How does an antibody grip a surface where acidic side chains sit beside greasy ones, and a nearby glycine-rich loop offers little but backbone? That is the chemical problem posed by this site on a DUF1858 domain-containing protein from Planctomycetia.

The target sequence is: MMCDLDTSIPDWIIEHPETTRVFVDLGLDVHCGGKSLEYVCQHQGLSPPAVLQQLWAAVNQAAAQRTEPGSDN

The starting antibody Fv is: VH: QVQLVQSGAEVKKPGSSVKVSCKASGYTSTDAHYSWVRQAPGQGLEYLGIISLSKGRTNYNEKFKGRVTITADKSTSTAYMELSSLRSEDTAVYYCARGDFGDGVTTEHFAVWGQGTMVTVSS VL: DVVMTQSPLSLPVTLGQPASISCRSSQSLGDSPGNILLYWFQQRPGQSPRRLIYKASNRDSGVPDRFSGSGSGTDFTLKISRVEAEDVGVYYCMQDLELPYTFGQGTKLEIK

Folding the sequences together gives this model.
Amino acid sequence: MMCDLDTSIPDWIIEHPETTRVFVDLGLDVHCGGKSLEYVCQHQGLSPPAVLQQLWAAVNQAAAQRTEPGSDN
Amino acid sequence: QVQLVQSGAEVKKPGSSVKVSCKASGYTSTDAHYSWVRQAPGQGLEYLGIISLSKGRTNYNEKFKGRVTITADKSTSTAYMELSSLRSEDTAVYYCARGDFGDGVTTEHFAVWGQGTMVTVSS
Amino acid sequence: DVVMTQSPLSLPVTLGQPASISCRSSQSLGDSPGNILLYWFQQRPGQSPRRLIYKASNRDSGVPDRFSGSGSGTDFTLKISRVEAEDVGVYYCMQDLELPYTFGQGTKLEIK
């Protein structure tokens, strides 16, 4: 099920766990359910298309690097 | 007022499956997450997986290599966790936990826990 | 996976004295107040875990104010200002920055 600007941040994270770090680095509340990504971006003064682009970049990078070795972290 | 009630204890043979239920009551939110965690006797807590009620999105701990399936039934406010190909090391208490994320209600994960379900795997 | 390391693993305390439990994560869980992805749970003997602290420093409803959480980045502390008999149990930290969510090993608090 494809995530988009209408998807909440908690649901983005379940579908694409690697996106959590992106949200945290942007200062977004990762537990803000019941609201779309677009709504949350607008209320934080962030560009929804730009944020969406960063999310898909992280998803695509994680897919290419799939199993980063979890040595001692 | 809000609570999670899990199904009763189970004794299973190796190689079989178990399905544990977790019924929620007292909740008004339609956007919630259920997580499943287990605790082997005398040991710590281990995350199994999560389901979002919104569109049924799931994520599982890869440690279990596809042996875990989590489902939910909104009409009965019940989440389920099924663990297949049981082994003796799967003997543990299995907990469900819920966090609400919908309709102006935001609680973090693991806000409310069920009472636990003992699953014993032995021949 | 983010590794969560607690110390001490066993914590005998005299009633009425303070207790302090440390939790260290293998990755930063955030430095901004309100967005630090660290949680504390209490499990009394024979009971389910109960969330005490969310986002490093926020007490859940019904948690006595003798419990406090602090820390950011990779180092976190749970403090009990005056230990009571009902505080006996195992305390776990947990992170929800990265799936799978991971818990510390637990700290068993017991009365001397």

Residues are numbered sequentially along each chain, not by an antibody scheme. Every structure and effect here comes from a computed assessment of the interface, with nothing measured.

At the start, the heavy-chain loops face the target's Asp11, Ile14, Glu15, Gly33 and Gly34. The light-chain loops face its Pro17, Arg21 and Asp29, and both chains meet its His31.

What happens when heavy-chain S52R puts an arginine into CDR-H2? The variant comes out behind in the prediction. The serine hydrogen-bonds to target Asp11, whereas the arginine variant cannot be placed reliably. A positive charge looks attractive near an acid, but there may be room only for a short side chain.

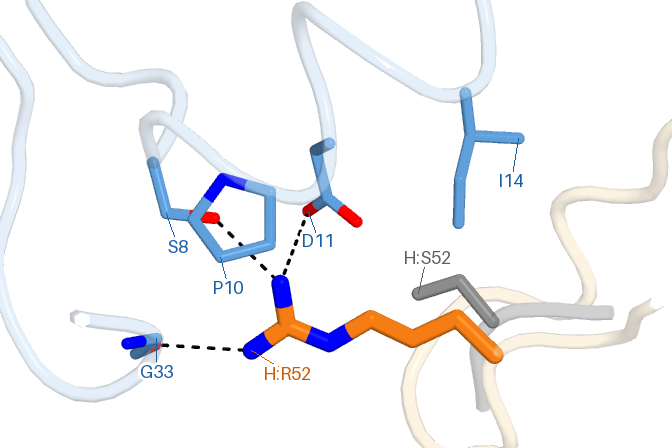
Heavy-chain S52R near target Pro10, Asp11 and Ile14, with the old side chain gray, the new one orange and target residues blue. In every panel, a dashed line is a polar contact in that particular model; the discussion ignores those that don't recur across predictions.

What about lysine there, heavy-chain S52K, together with light-chain K55S in CDR-L2? This pair is expected to reduce affinity sharply. It replaces both the serine that bonds to target Asp11 and a lysine that pairs with target Asp29 and rests against His31. No trustworthy pose emerges, and the two changes cannot be judged separately.

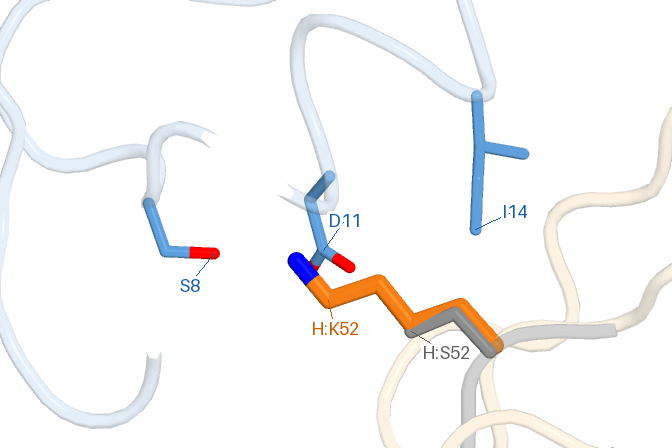
Heavy-chain S52K, overlaid on the earlier pose beside target Ser8, Asp11 and Ile14.

Can an aromatic ring stand in for arginine in CDR-H2, as in heavy-chain R57Y? The result is expected to be a much weaker binder. Arginine lies against target Met1 and forms salt bridges with Asp11 and Glu15. The variant's placement is uncertain, but a broad, rigid ring may fit this acidic patch poorly.

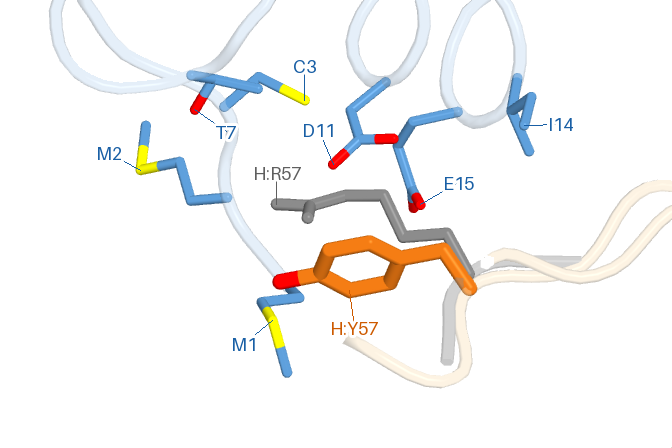
Heavy-chain R57Y, overlaid on the earlier pose near target Met1, Asp11 and Glu15.

How do heavy-chain F101L in CDR-H3 and light-chain P33A in CDR-L1 fare together? They come out ahead in the prediction, and both enter the working design. Phenylalanine touches target Pro10, His31 and Gly33 and shares a backbone hydrogen bond with Gly34. Leucine simply lies against the two glycines, while heavy-chain Val105 gains backbone hydrogen bonds to both. The alanine grazes target Gly27, where proline has no lasting contact. Glycines leave their backbone accessible, so this new pairing plausibly helps, though neither change can take the credit alone.

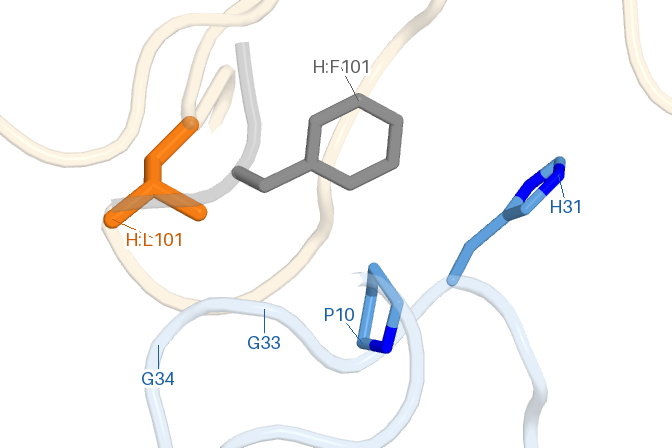
Heavy-chain F101L with target Pro10, His31, Gly33 and Gly34.

What does light-chain D31Y do in CDR-L1? It is predicted to destabilize the complex greatly. Aspartate only brushes target Val24 and Leu28, and tyrosine finds no steady partner. Some contacts appear elsewhere, but heavy-chain Leu101 leaves the target's glycines and heavy-chain Asn59 stops packing against target Ile14. The cost may lie in this wider shift.

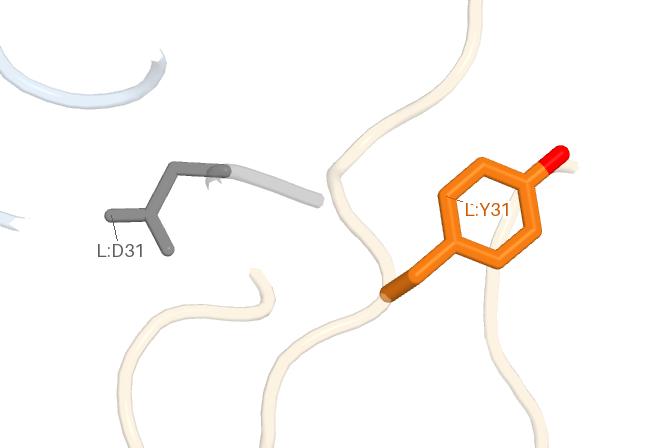
Light-chain D31Y, with the old binder laid onto the new pose and no target residue near enough to draw.

Does CDR-H3 have use for another hydrophobic side chain, through heavy-chain G104I? This step is expected to reduce affinity. Glycine skims target Gly34, while isoleucine holds on to nothing. Despite new light-chain contacts, heavy-chain Ser54 and Lys55 lose target Asp11 and Met1, respectively. Perhaps the loop needs glycine's flexibility.

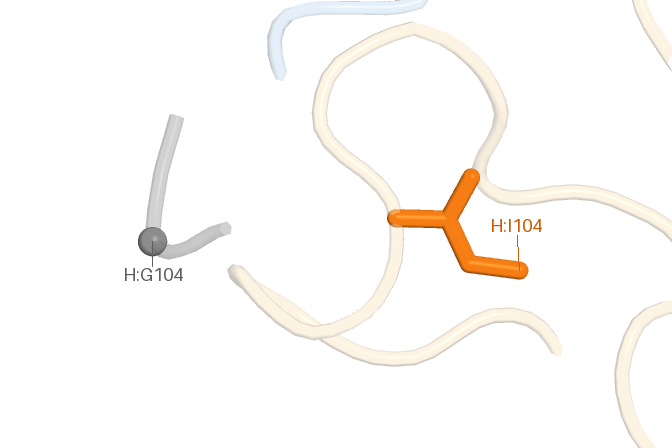
Heavy-chain G104I, with the old binder fitted to the new pose and no target residue in range.

And if heavy-chain H33Y swaps one ring for another in CDR-H1? The change is expected to enhance affinity, and it joins the working design. By now the histidine makes only glancing contact with target Asp11 and Ile14. Tyrosine hydrogen-bonds to the first and packs against the second, so its hydroxyl and ring seem well matched to an acid beside a hydrophobic residue. The gain comes even though heavy-chain Ser54 lets go of target Asp11 and heavy-chain Lys55 eases away from target Met1.

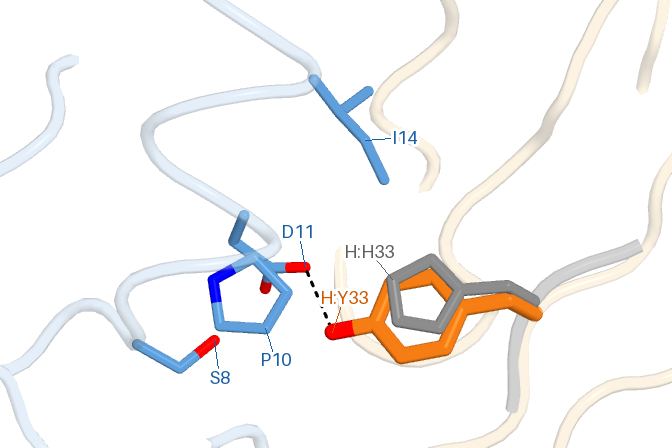
Heavy-chain H33Y with target Ser8, Pro10, Asp11 and Ile14.

How does a small, neutral residue do in CDR-L1, with light-chain D31S? It comes out behind in the prediction. The aspartate now sits near target Asp29, so removing its charge might seem a relief. Yet serine makes no steady contact, light-chain Ser32 loses its hydrogen bond to the backbone of target Val24, and light-chain Ala33 leaves target Asp29. The aspartate may help position its loop.

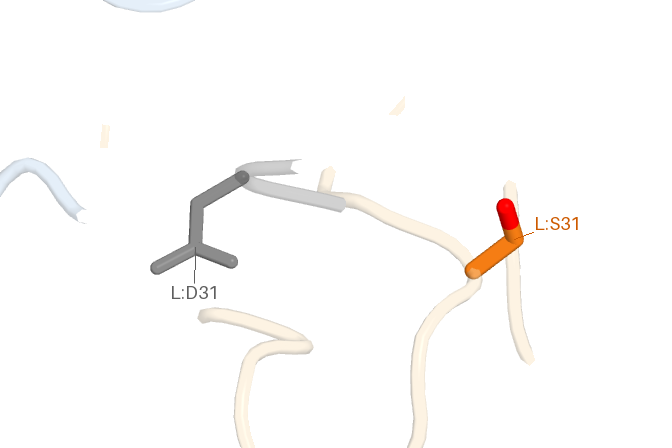
Light-chain D31S, with the old binder superposed on the new pose and no target residue close enough to show.

What if light-chain S32N in CDR-L1 is combined with light-chain L97E in CDR-L3? The variant is expected to be a far weaker binder. Glutamate, replacing a lightly engaged leucine, gains a salt bridge to target Arg21 and packs against Val24. Asparagine, however, loses the serine's packing and hydrogen bond at that same valine. Either change could be responsible, and a new salt bridge evidently guarantees nothing.

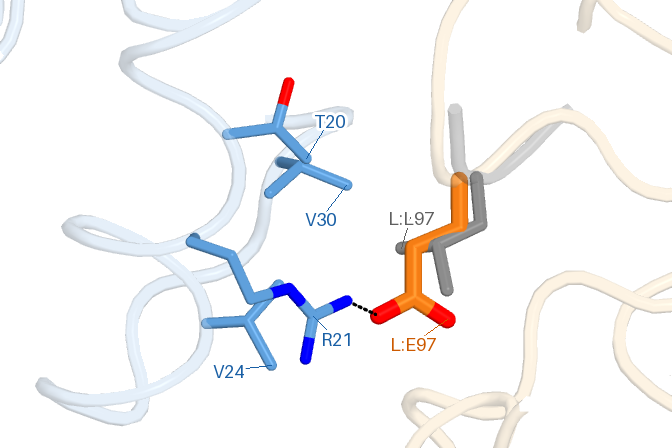
Light-chain L97E among target Thr20, Arg21, Val24 and Val30.

Where does heavy-chain R57V lead when paired with light-chain D96Q in CDR-L3? The prediction is about level, so the working design stays. Valine gives up arginine's salt bridge to target Glu15 and hydrogen bond to Met1, but packs against Asp11, Ile14 and Glu15, while heavy-chain Lys55 settles onto target Thr7 and Asp11. Glutamine keeps the packing and backbone bond with target His31 but loses the side-chain bond. Added packing may offset the missing polar contacts.

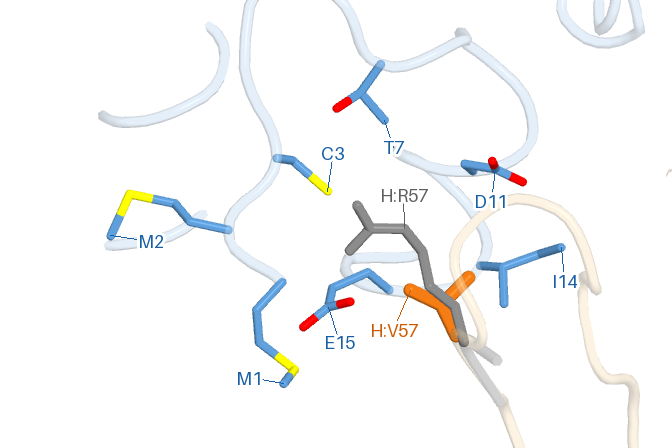
Heavy-chain R57V near target Met1, Asp11, Ile14 and Glu15.

Does trading charge for hydrocarbon matter in CDR-H2, with heavy-chain K55L? Predicted affinity hardly moves, and the change is not kept. Lysine just reaches target Met1, whereas leucine leans on Asp11. Heavy-chain Ser54 regains its bond to that aspartate, and heavy-chain Arg57 shifts its packing from there to target Glu15. It looks like an even exchange.

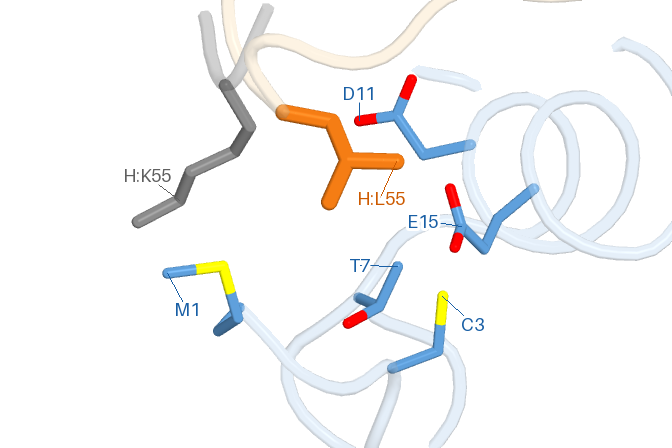
Heavy-chain K55L near target Met1, Thr7, Asp11 and Glu15.

What of heavy-chain T58H, farther along the same loop? This step also finishes level in the prediction and is left aside. Threonine and histidine both merely graze target Ile14, which suggests a position at the margin of the interface.

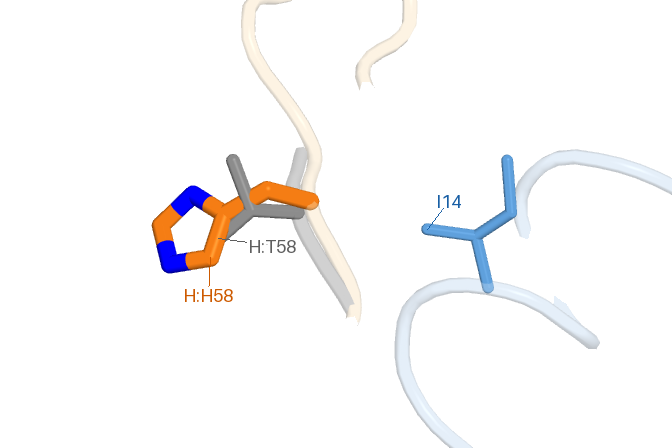
Heavy-chain T58H beside target Ile14.

How does CDR-H3 respond to a proline, through heavy-chain L101P? The change is predicted to destabilize the complex. Leucine covers target Gly33 and Gly34, but proline reaches only Gly34. Heavy-chain Val105 also loses its backbone bond to that glycine and its packing against target Lys35. Proline's constrained backbone may distort the loop more than new contacts with target Ser8 and His31 can repay.

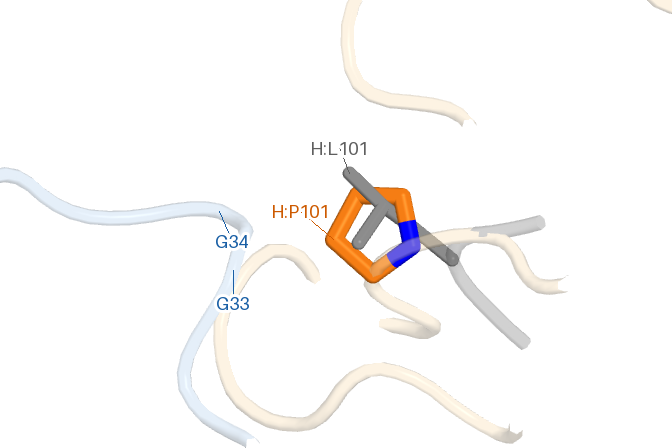
Heavy-chain L101P against target Gly33 and Gly34.

What if light-chain D96Q returns, this time with heavy-chain H109T in CDR-H3? The pair falls behind in the prediction. Glutamine again lacks aspartate's side-chain hydrogen bond to target His31, and threonine loses the histidine's faint touch on that residue. Heavy-chain Val105 also slips off target Lys35. A looser hold on this target loop is a plausible cause, though neither change is tested alone.

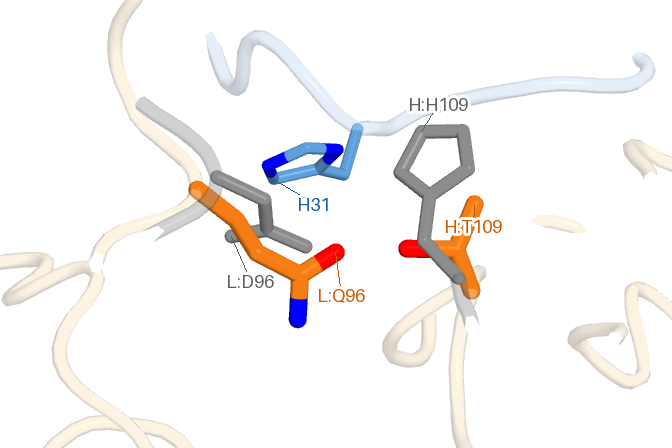
Light-chain D96Q and heavy-chain H109T around target His31.

Does a conservative swap in CDR-L3, light-chain L97V, make a difference? It is expected to reduce affinity greatly. Leucine lightly touches target Thr20, Val24 and Val30, while valine reaches only Thr20. Neighbouring light-chain Asp96 loses its backbone bond to target His31, and packing against target Met1 and Asp29 is lost too. Leucine's reach and shape may help seat the antibody more than its faint contacts suggest.

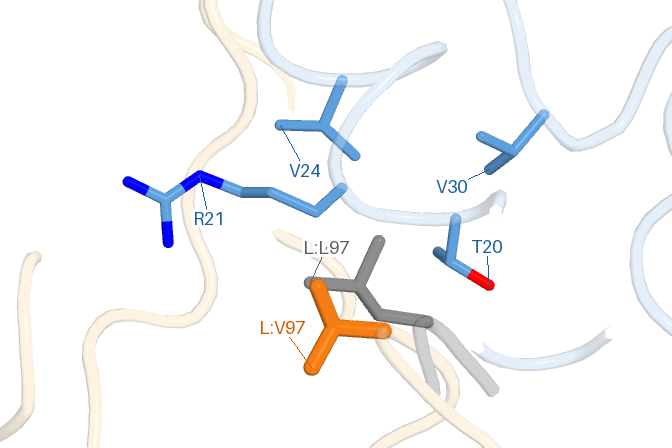
Light-chain L97V with target Thr20, Arg21, Val24 and Val30.

What comes of joining heavy-chain R57K in CDR-H2 with heavy-chain V105W in CDR-H3? This variant is expected to be a weaker binder. Lysine keeps the charge and still touches target Asp11, but loses arginine's links to Met1 and Glu15. Tryptophan extends valine's packing from target Lys35 to Cys32 and Tyr39, yet keeps only the Gly33 backbone bond, losing the one to Gly34. Extra bulk apparently fails to cover the combined polar losses.

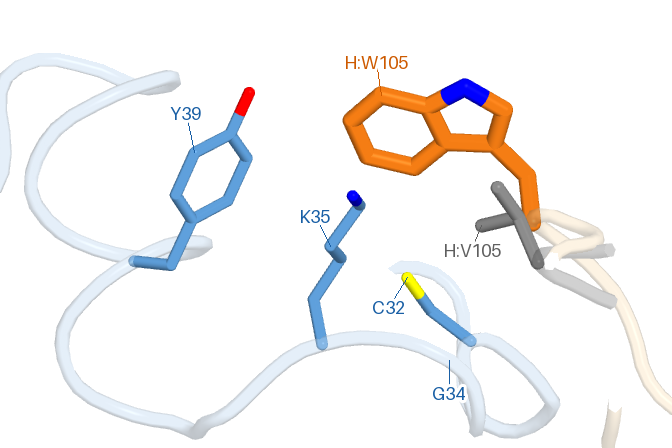
Heavy-chain V105W with target Cys32, Gly34, Lys35 and Tyr39.

The best design overall carries heavy-chain H33Y and F101L with light-chain P33A. It comes out far ahead of the start in the prediction, and its interface is modelled with moderate confidence.

Its sequence is: VH: QVQLVQSGAEVKKPGSSVKVSCKASGYTSTDAYYSWVRQAPGQGLEYLGIISLSKGRTNYNEKFKGRVTITADKSTSTAYMELSSLRSEDTAVYYCARGDLGDGVTTEHFAVWGQGTMVTVSS VL: DVVMTQSPLSLPVTLGQPASISCRSSQSLGDSAGNILLYWFQQRPGQSPRRLIYKASNRDSGVPDRFSGSGSGTDFTLKISRVEAEDVGVYYCMQDLELPYTFGQGTKLEIK

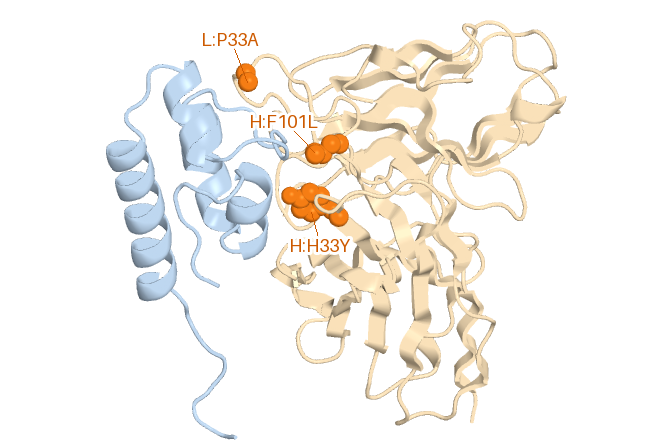
The whole final complex, with the target pale blue, the binder pale orange and the side chains that differ from the start as orange spheres.

Against the target's Asp11, Ile14 and Glu15, the predictions favor hydrogen-bond donors mixed with hydrophobic surface. That means tyrosine at heavy-chain 33, a small serine at 52 and arginine at 57, although valine at 57 holds level in one pairing. Heavy-chain Ile50 and Asn59 and light-chain Leu99 complete the packing around target Ile14.

Along the target's glycine-rich loop, they favor backbone pairing through heavy-chain Val105 and Thr107, with leucine at heavy-chain 101, introduced alongside alanine at light-chain 33. They also favor keeping light-chain Asp96 on target His31, light-chain Ser32 on target Val24, and the less obviously engaged light-chain Asp31 and Leu97.

They disfavor long basic side chains at heavy-chain 52, tyrosine at heavy-chain 57, proline at heavy-chain 101 and isoleucine at heavy-chain 104. More broadly, they argue against adding charge or bulk at the expense of the backbone hydrogen bonds that appear to hold the loops in place.